# Nanobody changes against a PqqA binding protein

The target is a PqqA binding protein from Alphaproteobacteria.

Target sequence: MRCALVPARRALLCLCVAGHDPAGRLRAGNRRVTTESAVPAFRRGAKFRFDAVRDAWVLLAPEKLFMPDEIAVEILKLIDGTRSIDAIVDDLAARFEAPRDMIATDVVAALEDLATRGTLTLAEPS

Starting nanobody, numbered sequentially like the target: EVQLVESGGGVVQPGGSLRLSCAASGFISSLDAMYWYRQAAGIERELIASILLGEFPAYVDSVKGRFTISRDNSENTMYLQMNSLRAEDTGLYYCAAEDDSSSYGESKADYWGQGTLVTVSS

This is the structural model for those sequences.
Amino acid sequence: MRCALVPARRALLCLCVAGHDPAGRLRAGNRRVTTESAVPAFRRGAKFRFDAVRDAWVLLAPEKLFMPDEIAVEILKLIDGTRSIDAIVDDLAARFEAPRDMIATDVVAALEDLATRGTLTLAEPS
Amino acid sequence: EVQLVESGGGVVQPGGSLRLSCAASGFISSLDAMYWYRQAAGIERELIASILLGEFPAYVDSVKGRFTISRDNSENTMYLQMNSLRAEDTGLYYCAAEDDSSSYGESKADYWGQGTLVTVSS
Repeated sequence: MRCALVPARRALLCLCVAGHDPAGRLRAGNRRVTTESAVPAFRRGAKFRFDAVRDAWVLLAPEKLFMPDEIAVEILKLIDGTRSIDAIVDDLAARFEAPRDMIATDVVAALEDLATRGTLTLAEPS
Repeated sequence: EVQLVESGGGVVQPGGSLRLSCAASGFISSLDAMYWYRQAAGIERELIASILLGEFPAYVDSVKGRFTISRDNSENTMYLQMNSLRAEDTGLYYCAAEDDSSSYGESKADYWGQGTLVTVSS
């Protein structure tokens, strides 16, 4: 498994961390503007909820069900459409004993992957 | 408002099968979850199965492998196929549905049927 195994228990966050571009490097016209000032928000038609039968949080989108792992769940719980990535990272850094820069890297990667999958948006501030 | 009406309950011998239906009188979004609960006498109602997006069923351990939930979104109907029934499956079976709530939160049922009785006895 080439996804980072350390925090990811289930494949969802592992699948969300797109480690590299084999050939699809795309700089111009792409957003490398995903900075910690961006504000994530769930897209219309996406729902993040606890499913008591599965005893697990799930992220729903049209015709798709994602099962985030424990770390991704904590990131998703902080998405309110007004809180920046910086605020999310600060919150997680206060609760998890890991270097802030590591948390920031993981959070940005997870959110970018989820945005690519059409579950959320990453709005840059003006 | 949505009304839910269960049918298909009855008396069956251990090892037998029943198929429950839950018809909804109003629109339930495919994004909203639907559920089956059951309640034995003197016990709290328990959630036993869910179906998300009309396509993703889940079951508690006590019924997994024996019960199958399905939903026909075009007919606004949910089903519970119950096989290999046991005496402990006896109870009142309710269908339930979620109203469209905010983007996240604990799943909870907003609409309930009146229930259909399943009795498994020799």

The structures and binding effects described here may be plausible, but all are computed predictions rather than measurements.

## L52Y and G105F

Problem: The starting nanobody is our template, the best design so far. Its CDR2 residue L52 rests against target R54 and L65, while G105 in CDR3 pairs backbones with target F48. In the model, do L52Y and G105F tighten or loosen the complex?

Solution: They loosen the modelled complex, leaving no reliable pose. Either aromatic ring might crowd the interface. We keep the template.

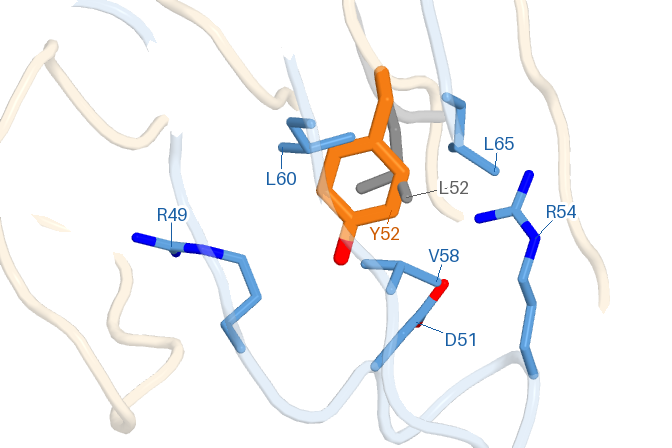
Binder L52Y near target R54, L60 and L65, with the old side chain gray, the new one orange and target residues blue. Each close-up shows one of several predicted models, with close polar atoms joined by dashes; a bond that most other predictions lack is treated as absent in the text.

## L52V and S107L

Problem: L52V shortens the side chain touching target R54 and L65. S107L replaces a CDR3 serine that hydrogen-bonds to the target's F50 backbone. Should this candidate be considered a gain-of-binding variant?

Solution: No, predicted binding is about the same, so the template stays. V52 meets target L60 and L65, while L107 keeps the backbone pairing and lies against target R49 and D51. A smaller aliphatic residue seems acceptable at binder position 52.

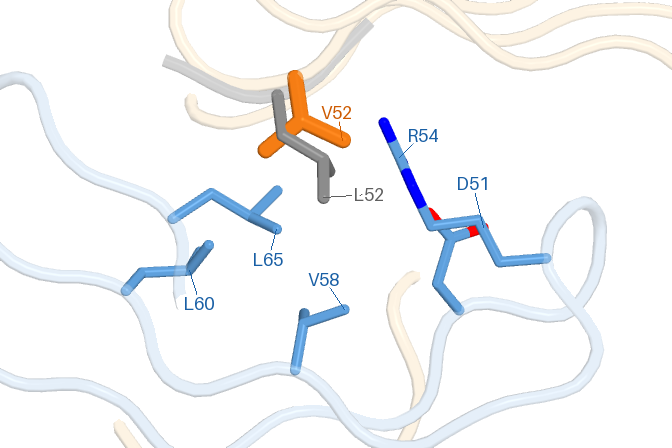
Binder L52V beside target R54, L60 and L65.

## S103G and Y104F

Problem: In CDR3, S103 touches target F42 and pairs backbones with target F48, which binder Y104 also contacts. Are S103G and Y104F predicted to strengthen or weaken binding?

Solution: Neither; predicted binding hardly moves, and the template stands. G103 keeps the pairing but loses target F42, while F104 reaches target F48, W57 and K77. Neither hydroxyl appears essential here.

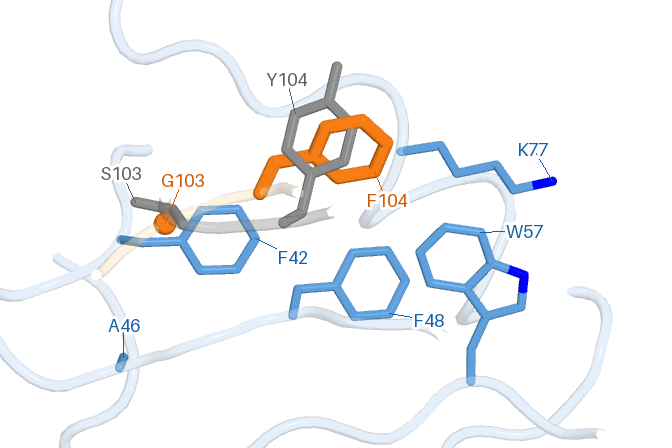
Binder S103G and Y104F among target F42, F48, W57 and K77.

## D100W and S107W

Problem: In CDR3, D100 grazes target K47 and S107 bonds to the target's F50 backbone. We need a binder at least as good as the template. Does the candidate with D100W and S107W clear that bar?

Solution: Yes, it roughly matches the template in prediction, without replacing it. Both tryptophans lie against target K47 and R49, and W100 also reaches target L60. However, backbone bonds to target F48 and F50 disappear, as does binder D32's salt bridge, so new packing may merely offset lost polar contacts.

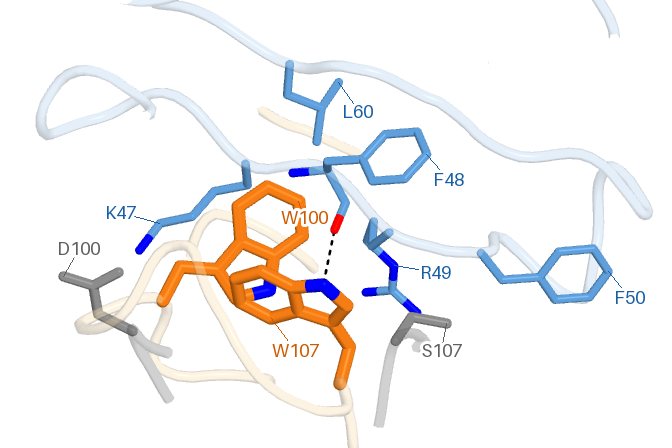
Binder D100W and S107W near target K47, R49 and F50, with the old binder laid onto the new pose.

## L52N and G105L

Problem: L52N makes the residue touching target R54 and L65 polar, and G105L adds a side chain where CDR3 pairs with target F48. Does the computed complex tighten or loosen?

Solution: It loosens greatly in the model, with no dependable pose, and we discard both changes. Asparagine may suit the greasy patch poorly, or leucine may obstruct the backbone's approach.

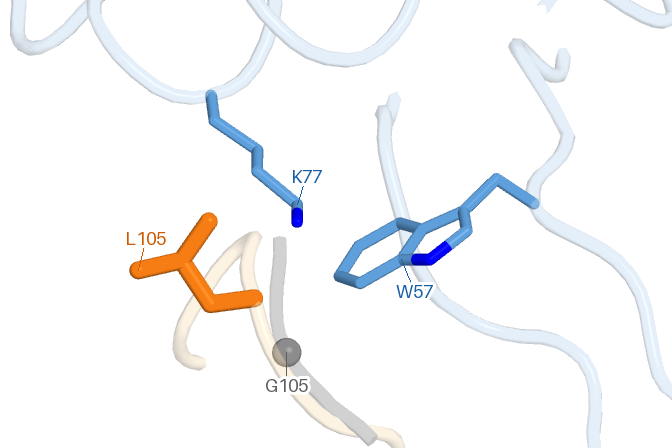
Binder G105L with target W57 and K77.

## S50K and E55K

Problem: In CDR2, S50 touches target V53, and E55 only brushes target E63. Should we expect S50K with E55K to gain binding?

Solution: No, the candidate is predicted to lose binding, and the template remains. No trustworthy pose shows why, though a long lysine at binder position 50 might fit badly near the target's positive R54.

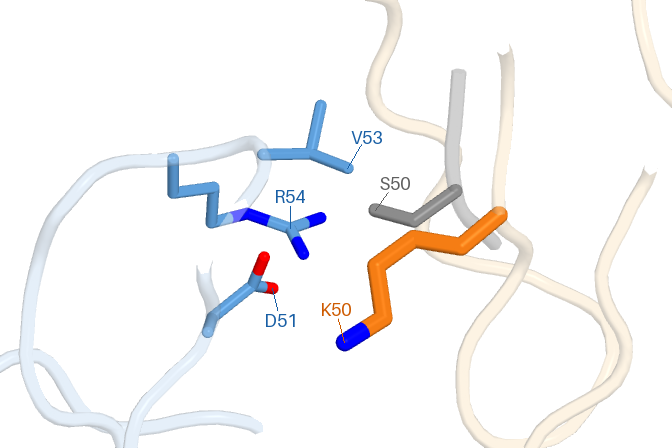
Binder S50K beside target D51, V53 and R54.

## D32Y and S107R

Problem: D32 in CDR1 forms a salt bridge with target K47, and binder S107 bonds to the target's F50 backbone. Are D32Y and S107R predicted to strengthen or weaken binding?

Solution: They are predicted to weaken it, so neither is kept. The pose is uncertain, but removing an acid and adding a base plausibly works against the target's positive K47 and R49.

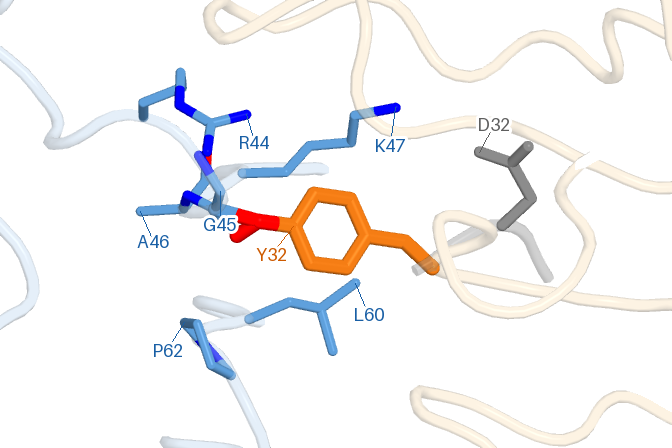
Binder D32Y near target G45, K47 and L60.

## S50N and S103P

Problem: Binder S50 contacts target V53, while binder S103 touches target F42 and pairs with the F48 backbone. Can the candidate with S50N and S103P at least equal the template?

Solution: Yes, it is predicted to surpass it by far, and becomes the template. N50 still touches target V53 and adds hydrogen bonds to target D51 and R54. P103 stays against target F42 but gives up the backbone pairing, while binder S101 and S107 gain bonds to target K47 and R49, respectively. The amide probably reaches partners that serine cannot, and proline may steady CDR3, but their contributions are not separated.

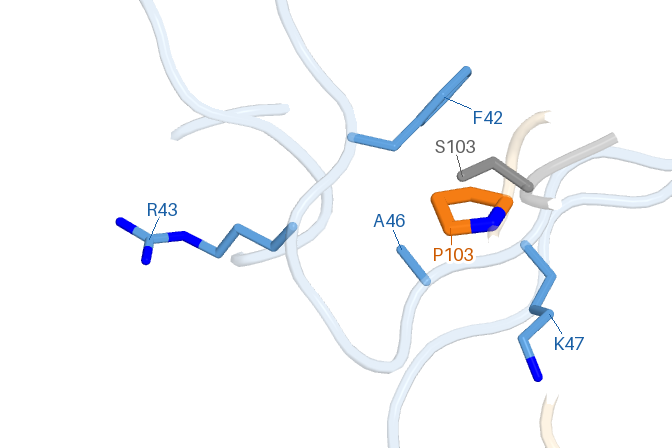
Binder S103P near target F42, A46 and K47.

## N50S and Y104S

Problem: Binder N50 bonds to target D51 and R54. Binder Y104 now touches target F42 and D80 and bonds to the F42 backbone. Do N50S and Y104S tighten or loosen the modelled complex?

Solution: They loosen it in the model, so the template holds. S50 retains only target V53, and S104 shifts to target F48. Losing the amide's bonds, the ring's packing or both could explain the decline.

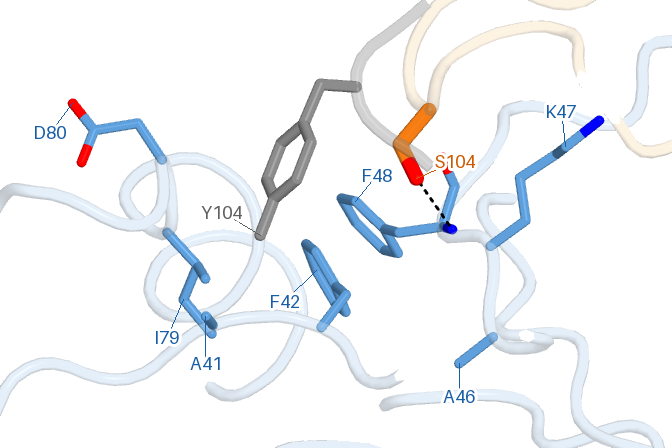
Binder Y104S among target F42, F48 and D80.

## S101K and Y104H

Problem: In CDR3, S101 makes a backbone hydrogen bond with target K47, and Y104 lies against target F42 and D80. Does S101K with Y104H count as a gain-of-binding candidate?

Solution: Yes, it gains predicted binding, and both changes enter the template. H104 nestles against target F42 and K47 and bonds to the F48 backbone, whereas K101 has no lasting contact. Target K47 switches its salt bridge from binder D100 to E98. Histidine's compact, polar ring may suit this site, although an indirect effect of the lysine remains possible.

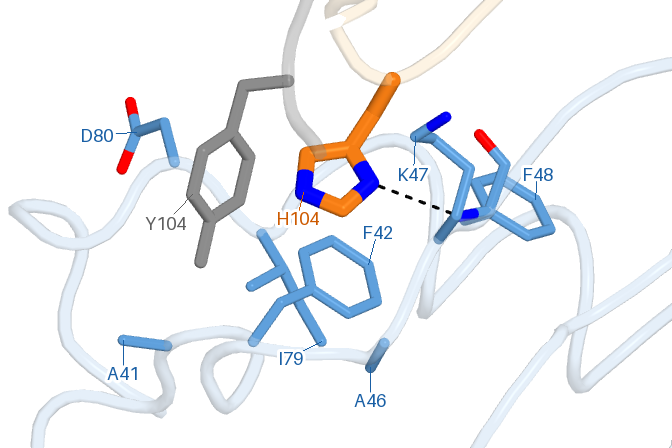
Binder Y104H among target F42, K47 and F48.

## L53G and G105S

Problem: L53 in CDR2 leans on target L60 and E63, and binder G105 now pairs backbones with target F48 and F50. Should L53G and G105S strengthen or weaken predicted binding?

Solution: The prediction is weaker binding, and we retain the template. G53 scarcely reaches target L60, S105 pairs only with target F50, and binder L52 loses target R54 and L65. Reduced hydrophobic cover and disturbed backbone pairing are both plausible causes.

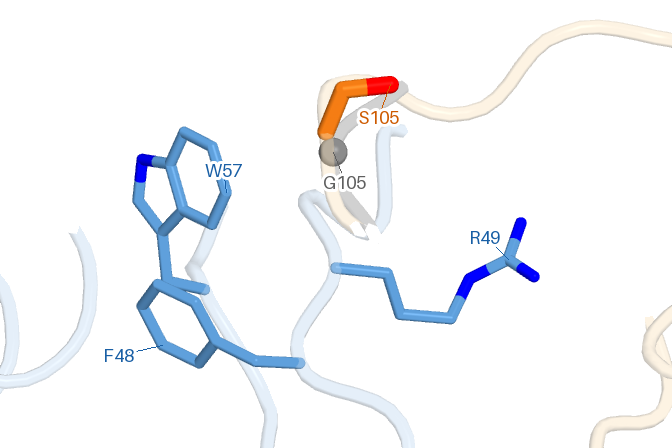
Binder G105S near target F48, R49 and W57.

## A58V and S102T

Problem: A58 in CDR2 touches target R54, and S102 in CDR3 skims target K47. With the template as our bar, do A58V and S102T clear it?

Solution: No, the candidate is predicted to fall short and is dropped. V58 adds contact with target V53, and T102 gains a backbone bond with target K47. Yet binder N50 loses target V53 and its bond to R54, suggesting that added bulk disturbs a more useful neighbour.

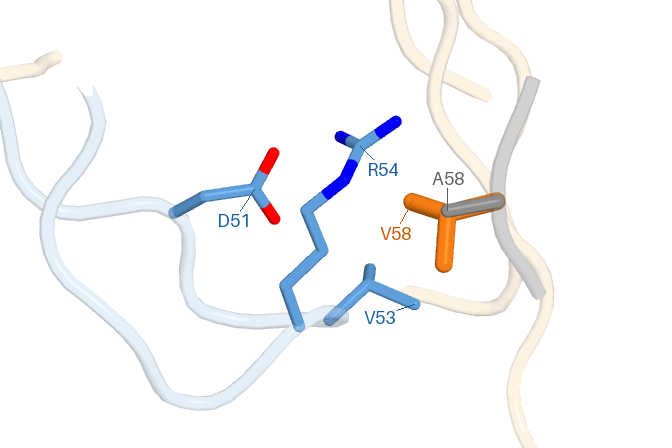
Binder A58V beside target D51, V53 and R54.

## L53Y and F56R

Problem: In CDR2, L53 contacts target L60 and E63, while F56 covers target E63, K64 and L65 and makes a backbone bond with target R54. Do L53Y and F56R tighten or loosen the computed complex?

Solution: They loosen it severely in the model, and no credible pose emerges. Arginine may sacrifice the ring's packing, and tyrosine may be too bulky for leucine's place. The template is unchanged.

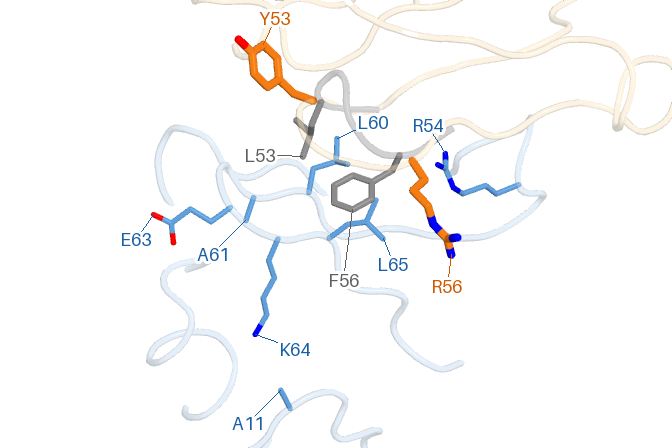
Binder L53Y and F56R near target L60, E63, K64 and L65.

## Y59E and E98D

Problem: Y59 in CDR2 hardly meets target V53, whereas E98 in CDR3 forms salt bridges with target K47 and R49. Is Y59E with E98D a gain-of-binding candidate?

Solution: No, the predicted effect is about neutral, and neither change is adopted. E59 remains peripheral. The shorter D98 bridges only to target R49, while binder D100 gains a backbone bond with target K47, perhaps compensating.

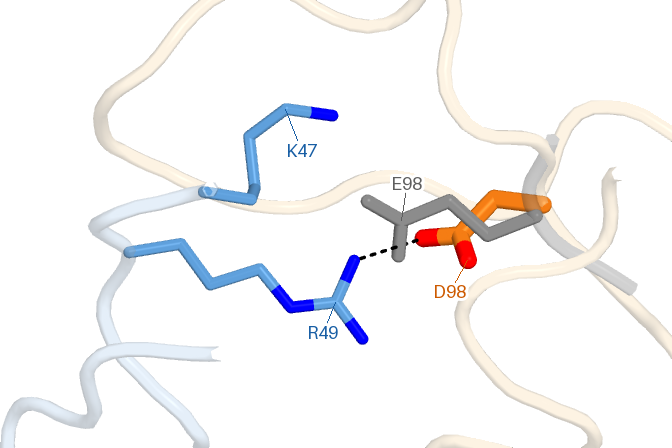
Binder E98D with target K47 and R49.

## N50S and H104K

Problem: Binder N50 bonds to target D51 and R54, and binder H104 engages target F42, K47 and F48. Are N50S and H104K predicted to strengthen or weaken binding?

Solution: They are predicted to weaken it, and are set aside. S50 touches only target V53, while K104 contacts target F42 and F48 and bonds to the backbone at target K77 and I79. Both candidates that remove N50 decline, which points to its amide, though each also alters binder position 104.

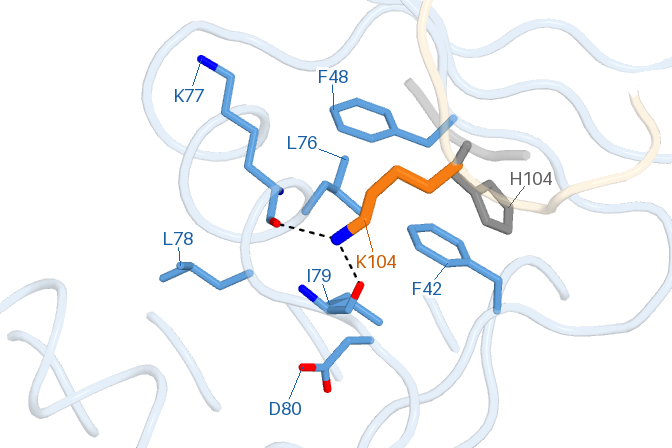
Binder H104K among target F42, F48, K77 and I79.

## The resulting design

The best design overall carries S50N, S101K, S103P and Y104H. It is predicted to bind far better than the starting nanobody, with moderate confidence in the modelled interface.

Final sequence: EVQLVESGGGVVQPGGSLRLSCAASGFISSLDAMYWYRQAAGIERELIANILLGEFPAYVDSVKGRFTISRDNSENTMYLQMNSLRAEDTGLYYCAAEDDKSPHGESKADYWGQGTLVTVSS

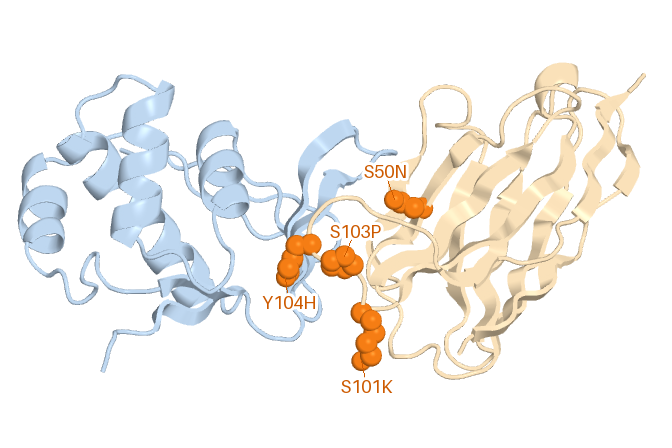
The whole final complex, with the target pale blue, the binder pale orange and side chains that differ from the start as orange spheres.

## What this target wants

Because the changes come in pairs, preferences at single positions are inferences. In CDR2, the predictions favor asparagine at 50 for bonding to target D51 and R54, with a small neighbour at 58. They also favor aliphatic residues at 52 and 53 and phenylalanine at 56, covering the target surface around L60 and L65.

In CDR3, they favor proline at 103, histidine at 104 and glycine at 105, which pairs with the target backbone at F48 and F50. Acids at binder positions 32 and 98 complement target K47 and R49, while binder position 107 appears to tolerate hydrophobic bulk.

The predictions argue against adding a side chain at binder position 105, placing positive charge at 50, 56 or 107, or exchanging the leucines at 52 and 53 for aromatic, polar or very small residues.